Designing a minibinder for an Agromyces cupin protein

The binder covers a patch of beta strands and neighbouring loops on its target, an (S)-ureidoglycine aminohydrolase cupin domain-containing protein from Agromyces. This surface mixes charged and hydrophobic side chains with backbone groups open to hydrogen bonding.

Target sequence: MSLAADYSPADLRDLALEPTGAPARVLAGDPQTAEHVLVAREGLEIGVWEVTPGEFASAKHGIGEVMQFLSGEGTITHADGSATRIAPGTVVALEPGWTGTWRVTATVRKVYTIFDAAAPADVDTAAAADADTPDAASETQRNTADI

Starting binder, 81 residues: SLSKEEMEKIFEKIKKFVKEKGLNIPEEVIKDLVEAIDNQGVDFDELTSDELEFVIKSFIKNAPDTGPAYFLEKYRKLQQQ

Computed backbone of the complex, before any changes:
């Protein structure tokens, strides 16, 4: 009924999660996941998630994710080889198309928001010649929108 | 685990399936799904068309990276109710 909801740090820490099995692509160990959805709407989900120690591959295809860690230890290694240390309070934002790996050394709990990639705007209304494009659309090769 | 040849065969079958269903799924998602099927020991040849469709649609929409075994189990439980 309220137009607002809040979740204290203790609420998030203590929230019971439903098991969701191992990550899709385990690389080492036997990590297990669990989650509880707080908000679900078209194109948006907010929830709490856990994973136990292990290593797994991860990707964001057509969706992005912002997460803030509540507890745990580990590392997220990005496709360019750089790494983000998992620690309480850290925020990680992953744009659609991101790939990487997780190495979890102590059970990680996070609050996450996943969202659909932005819908394409009317993409070619501006092809009207903004600037240096003399002819419109000589489309000999298109490689445009692929999903 | 599956051999590379077996995984390639599954990849091509899923690619054909998504085309036939009119689903616009990038190839890299199909590759990730095939790896997940192998990793989690899902028997691809035992999946019905409806099971495969549910697994594909769920895999591309869900984060964190939840795997096909969970979605298959979830679907089968729903059918038993």
């Amino acid at each position: 009924m309220s137009l607002a909801a809040d979740y204290s740090p203790a609420d998030l820490r203590d929230l019971a999660l439903e098991p969701t099995g191992a990550p899709a692509r385990v690389l080492a160990g036997d990590p297990q996941t669990a989650e509880h959805v707080l908000v679900a709407r078209e194109g948006l989900e907010i929830g709490v998630w856990e994973v136990t120690p292990g290593e797994f591959a991860s990707a964001k295809h057509g969706i992005g994710e912002v997460m803030q860690f509540l507890s745990g230890e580990g590392t997220i290694t990005h496709a360019d080889g750089s790494a983000t240390r998992i620690a309480p309070g850290t925020v990680v934002a992953l744009e659609p198309g991101w790939t990487g790996t997780w190495r979890v050394t102590a059970t990680v709990r996070k609050v996450y928001t996943i969202f659909d990639a932005a819908a394409p705007a009317d993409v070619d209304t501006a092809a009207a010649a903004d600037a240096d494009t003399p002819d419109a659309a000589s489309e000999t090769q298109r490689n445009t929108a692929d999903i | 685990s599956l051999s590379k040849e077996e995984m390639e065969k599954i990849f091509e079958k899923i690619k054909k399936f998504v085309k036939e269903k009119g689903l616009n799924i990038p190839e890299e998602v199909i590759k990730d799904l095939v790896e997940a099927i192998d990793n989690q020991g899902v028997d691809f040849d035992e999946l019905t068309s409806d099971e495969l469709e549910f697994v594909i649609k769920s895999f591309i929409k869900n984060a964190p990276d939840t795997g096909p075994a969970y979605f298959l189990e979830k679907y089968r439980k729903l059918q038993q109710q």

The binder's second helix lies against the target loops carrying R25 and H61, while the loop after its third helix reaches onto the strands. Each mutant is made from the best design so far, called the baseline, and compared with it. All structures and changes in binding here are predicted, not measured.

Binder A63 sits in that loop, resting on target I114. If A63G were adopted, would it be worth keeping? No, predicted binding declines sharply, and the mutant cannot be placed on the target with confidence. Glycine removes a methyl group and frees the backbone, which may leave this version of the loop too loosely anchored.

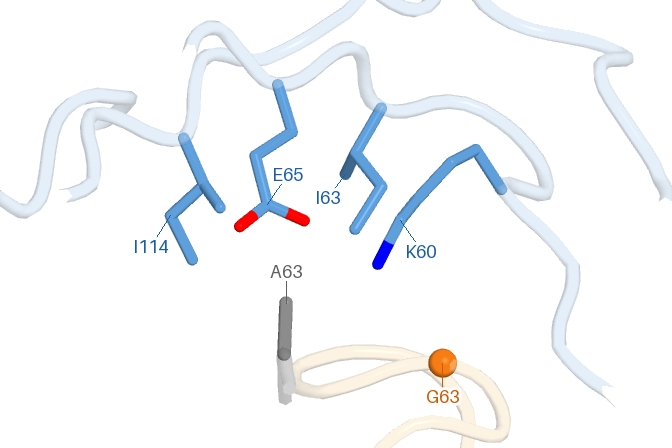
A63G, laid onto the baseline pose near target K60, I63, E65 and I114, with the old side chain in gray, the new residue in orange and target residues in blue. Throughout, dashed lines are the polar contacts of just the one model drawn; some don't hold up in repeat predictions, and the text doesn't count them.

Among the binder's loop residues, P26 has no lasting target contact, P64 lies against target W49, and D65 hydrogen bonds to target S58 and the A24 backbone. Suppose P26W+P64M+D65Y were introduced: what would happen? Binding is expected to weaken greatly. The binder shifts, with W26 meeting target H61, G62 and R142, and M64 taking over the bond to A24. Binder Y65 settles against target W49 and F56 and hydrogen bonds to target K60, E65 and K110. Meanwhile binder N39 loses target R25 and V26, and binder A63 loses I114, so the new contacts may not repay the displacement.

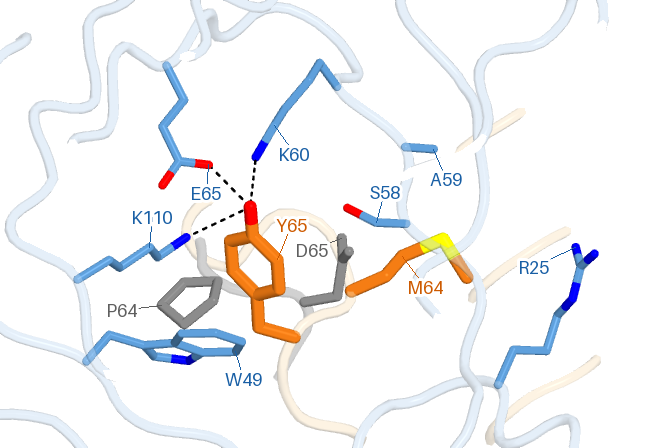
D65Y and P64M with target R25, W49, S58, K60, E65 and K110.

How does A63L rate, given that it enlarges the binder side chain resting on target I114? Very harmful, by prediction. Leucine only grazes target K60 and I114, while binder E35 loses its salt bridge to target R25 and binder N39 lets go of R25 and V26. The extra bulk probably fits poorly and unsettles the second helix.

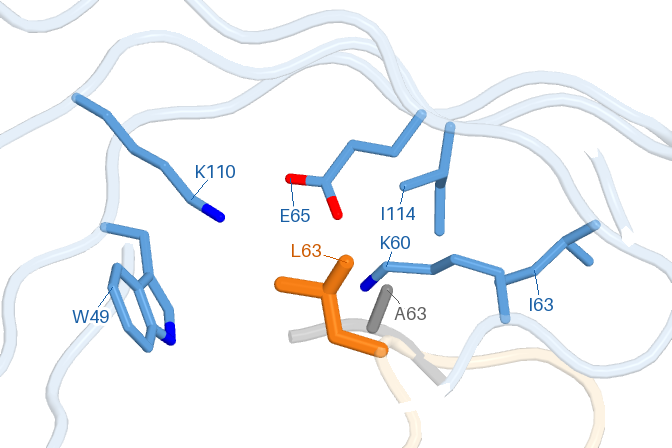
A63L among target W49, K60, I63 and I114.

Binder E35, on the second helix, pairs with target R25, while binder A63 and P64 contact target I114 and W49. What does E35K+A63G+P64A do to affinity? It lowers the computed affinity a great deal. K35 finds no steady partner and G63 merely brushes the target, although the A64 backbone bonds to R25 and binder D65 gains a salt bridge to target K60. Putting a positive charge near arginine is a plausible cost, but it cannot be separated from the loop changes.

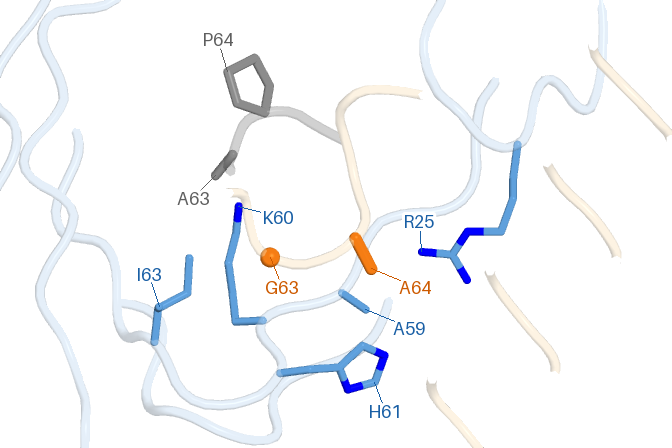
P64A and A63G near target R25, A59, K60 and H61, with the old binder laid onto the new pose.

Binder Q40, on the second helix, hydrogen bonds to the backbone of target A22 and P23. What is the verdict on Q40W: tighter, looser or the same? Much looser in the model, with no reliable bound arrangement. Tryptophan probably cannot reproduce the bonds of glutamine's slender, flexible amide against this loop.

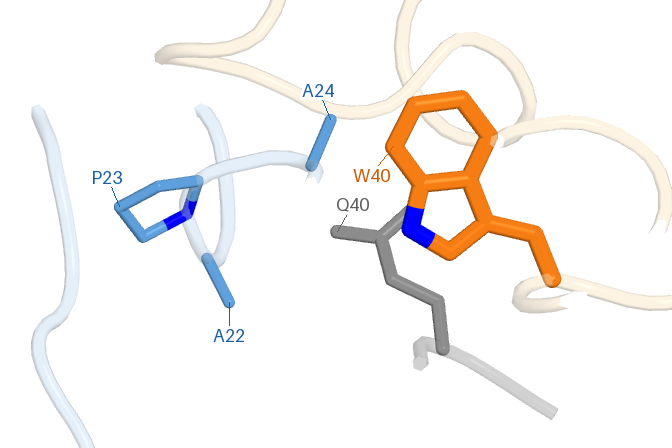
Q40W beside target A22, P23 and A24.

Binder I60, on the third helix, just reaches target H61. Would I60Y be worth adopting? Yes, predicted binding improves, and this mutant becomes the baseline. Tyrosine makes only light contact with target H61 and G62, but neighbouring binder K61 gains a salt bridge to target D116. The benefit may be indirect, coming from how the end of the helix sits.

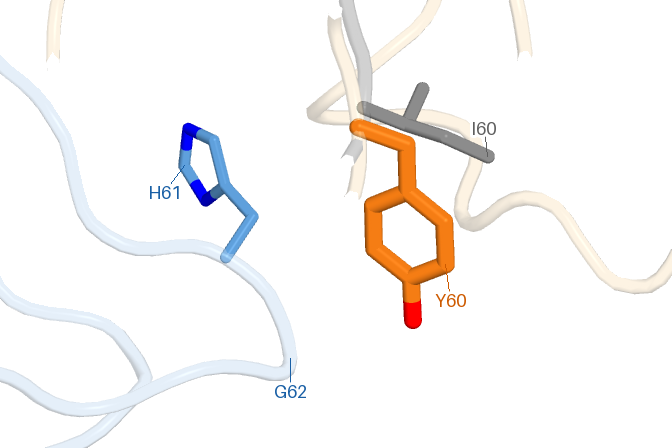
I60Y beside target H61 and G62.

In the new baseline, binder A63 only skims target E45, Y112 and I114. Suppose A63G were introduced here: what would become of binding? It is predicted to weaken severely, and no convincing complex forms. Such faint contacts hardly explain the loss, which suggests that alanine helps hold this loop in shape.

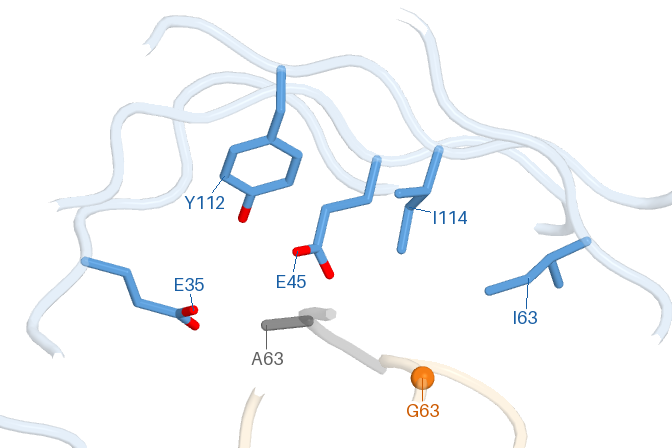
A63G laid onto the baseline pose, with target E45, I63, Y112 and I114.

Binder E28 and V29, on the second helix, lie against target H61. Binder Y60 brushes H61 and G62, and binder K61 pairs with target D116. How does E28N+V29L+Y60T+K61S rate? It is expected to be very harmful. L29 still contacts H61, but N28, T60 and S61 hold nothing steadily, and binder N39, P64 and D65 also lose packing. The shorter side chains probably fall out of reach, though no single mutation can be blamed.

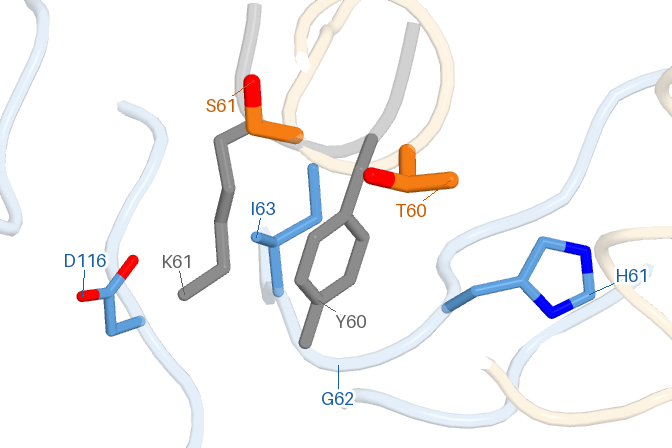
K61S and Y60T with target H61, G62, I63 and D116.

Binder E28 and Y60 meet target H61, binder A36 on the second helix sits against target A24, and binder loop residue G67 grazes target A22 and A24. What does E28V+A36S+Y60H+G67E do to affinity? Modelled affinity falls steeply. There is no trustworthy pose, so contacts cannot explain why. One possibility is that larger, more polar side chains suit the space around A24 poorly.

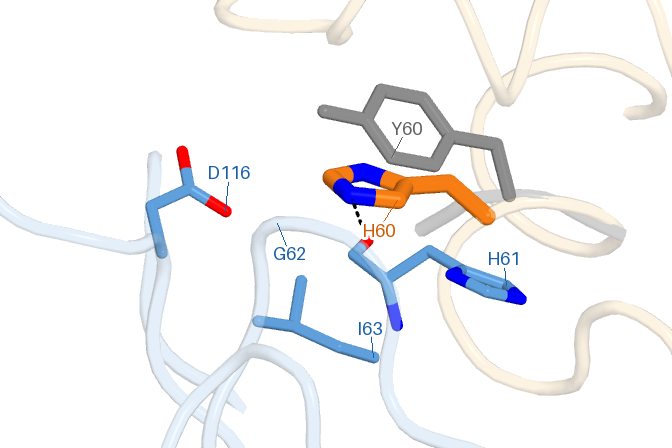
Y60H with target H61, G62, I63 and D116.

Binder V29 touches target H61, and binder G67 lies close to target A22 and A24. Binder N39, on the second helix, leans on target R25 and bonds to the V26 backbone. Is binding tighter, looser or the same with V29Y+N39V+G67F? Far looser, the prediction says, and the binder's position becomes uncertain. Valine cannot make asparagine's side-chain hydrogen bond, and either new aromatic ring might crowd the interface.

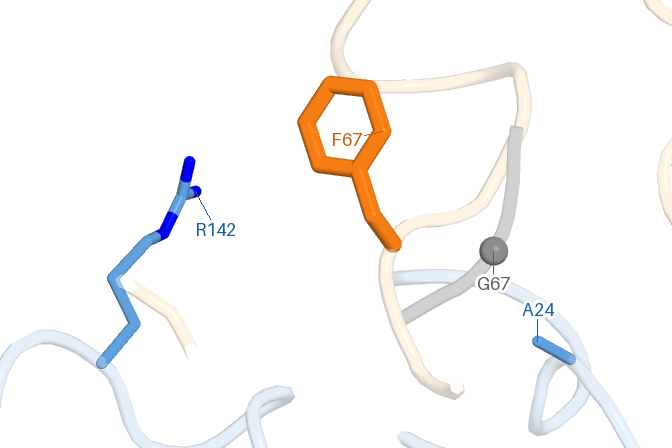
G67F with target A24 and R142.

Would G67V alone be worth keeping, at the binder position that lightly touches target A22 and A24? No, computed binding declines heavily, and the mutant finds no dependable placement. This isolates position 67, where the loop may need either glycine's small size or a backbone shape that branched valine resists.

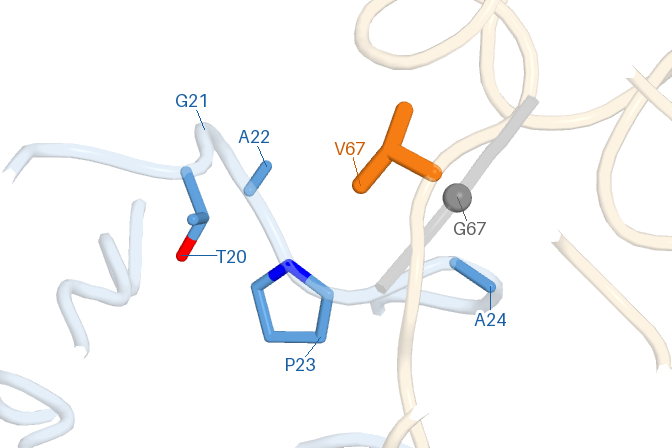
G67V laid onto the baseline pose, beside target T20 through A24.

Binder D32, on the second helix, forms a salt bridge with target R25 and a hydrogen bond with target H61. Binder E28, A36 and K61 contact target H61, A24 and D116, respectively. Suppose E28A+D32L+A36T+K61Y were introduced: what would follow? A large predicted loss of binding, with no credible bound structure. Removing the charges that pair with R25 and D116 is a likely contributor, although the mutations are not tested separately.

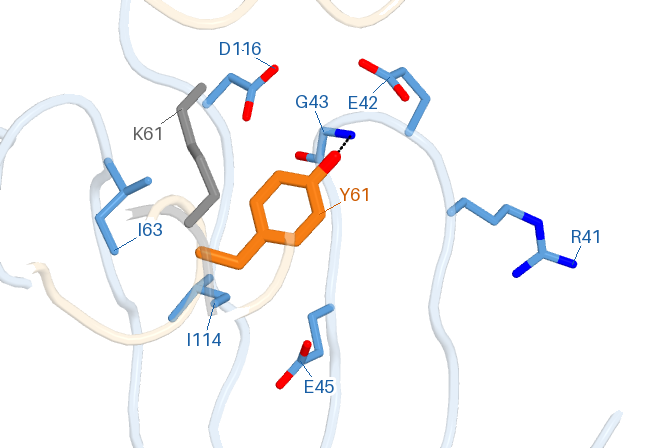
K61Y with target E45, I63, I114 and D116.

How does N39Q rate, lengthening the binder amide that rests on target R25 and bonds to the V26 backbone? Neutral, most likely: predicted binding is about the same, and the baseline retains N39. Glutamine preserves the hydrogen bond and lies against both R25 and V26. The amide group seems to matter more than its exact reach.

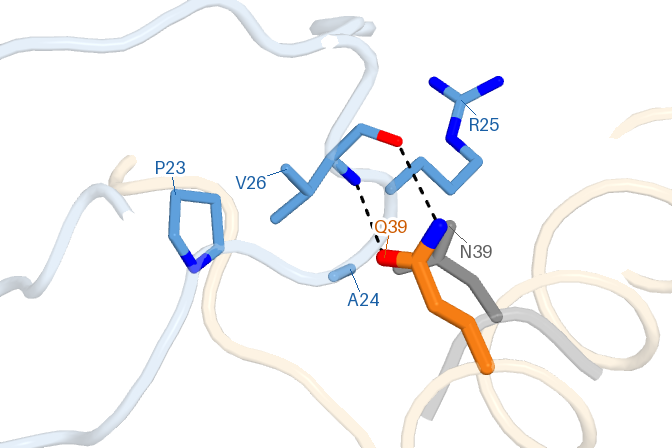
N39Q beside target P23, A24, R25 and V26.

Binder V29 contacts target H61, binder loop residue N62 has no regular partner, and binder P64 now rests on target Y112. What does V29Q+N62S+P64H do to affinity? It raises the predicted affinity, and all three mutations enter the baseline. H64 nestles against target W49 and Y112 and hydrogen bonds to target E35 and E65. Q29 stays on H61, which binder D32 and F59 now also press against, and the binder A63 backbone gains a bond to target K60. S62 remains unengaged. Histidine's polar ring seems well suited to a site that is both aromatic and acidic, but its share of the gain is not isolated.

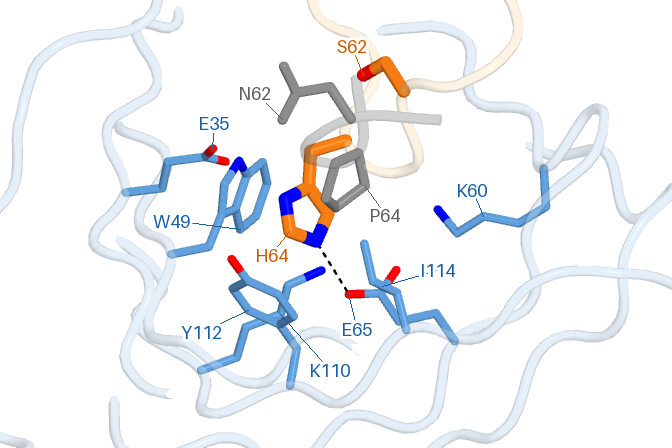
P64H and N62S with target E35, W49, K60, E65 and Y112.

Binder K16, on the first helix, makes no steady target contact. Binder A63 bonds to target K60 and touches target I63 and I114, while binder loop residue T66 skims target T20 and A24. Is K16E+A63G+T66D tighter, looser or the same? Much looser, as modelled. G63 keeps its backbone bond and binder Y60 gains one to target G62, but D66 sits near the like-charged target E35, and binder Q40 loses its bonds to target A22 and P23. Repulsion and the loss of that anchor could account for the decline.

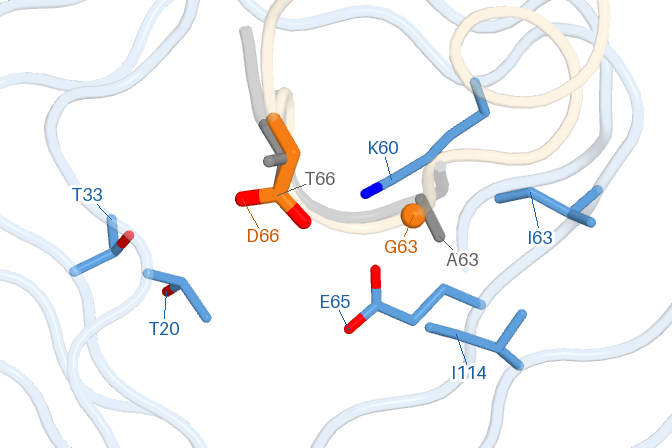
A63G and T66D with target T20, T33, K60, I63 and I114.

With binder A63 bonded to target K60 and tucked against target I63 and I114, would A63V be worth adopting? No, predicted binding drops a long way. Valine retains those contacts and adds packing against K60, while binder Y60 loses its packing against target H61. The contacts explain little of so large a drop, though a branched side chain may strain the loop.

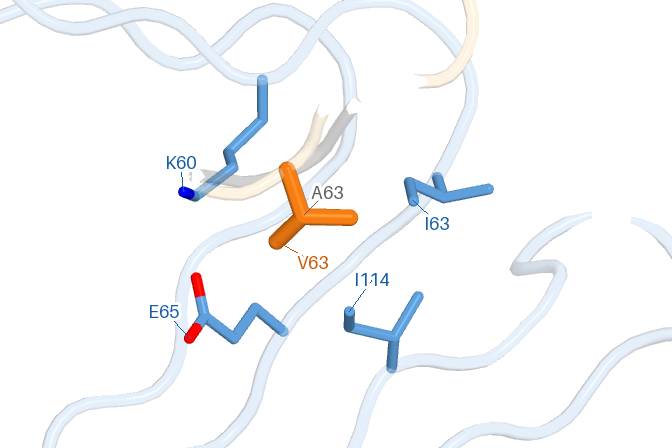
A63V among target K60, I63, E65 and I114.

Binder N24, in a loop, and F71, on the fourth helix, have no persistent target contacts. Binder Q29 touches target H61, and binder A63 meets target K60, I63 and I114. Suppose N24D+Q29A+A63G+F71L were introduced: what would happen? Binding is predicted to improve, and all four mutations are kept. A29 still reaches H61, G63 retains the backbone bond to K60, and D24 and L71 remain uninvolved. Binder F59 leaves H61, but binder Y60 and K61 close onto target G62, with Y60 adding a backbone hydrogen bond. Glycine may be tolerated now that H64 anchors the loop. However, K16E+A63G+T66D fares poorly from the same baseline, so the accompanying mutations matter and none can take sole credit.

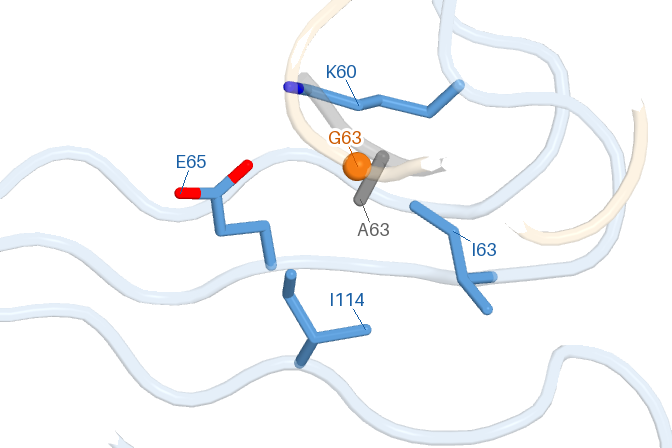
A63G among target K60, I63, E65 and I114.

That mutant is the best design overall, predicted to bind far better than the start and modelled with a confident interface. Relative to the starting binder, it carries N24D+V29A+I60Y+N62S+A63G+P64H+F71L.

Final binder: SLSKEEMEKIFEKIKKFVKEKGLDIPEEAIKDLVEAIDNQGVDFDELTSDELEFVIKSFYKSGHDTGPAYLLEKYRKLQQQ

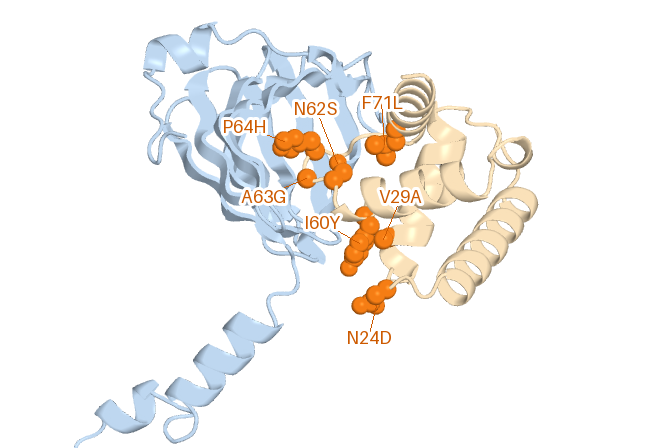
The whole final complex, with the target in pale blue, the binder in pale orange and side chains that differ from the start as orange spheres.

What does this target want from a binder? Along the binder's second helix, the predictions favor acidic residues at 32 and 35 facing target R25, a small residue at 36 against target A24, and amides at 39 and 40 to bond with the target backbone. Either asparagine or glutamine serves at 39, and several side chains at 29 can reach target H61. On the third helix, they favor tyrosine at 60 beside target H61 and G62, with lysine at 61 paired to target D116. In the following binder loop, they favor histidine at 64 among the target's aromatic and acidic residues, aspartate at 65 bonding to target S58, and glycine at 67. Beyond it, binder Y70 rests on target T20.

The predictions argue against tryptophan at binder position 40, valine at 67, and valine or leucine at 63. Position 63 does best small, with glycine succeeding only in company with other changes. Less certainly, because the evidence comes from combined mutations, they also discourage removing the salt bridges to target R25 and D116 or placing an acid at binder position 66 near target E35.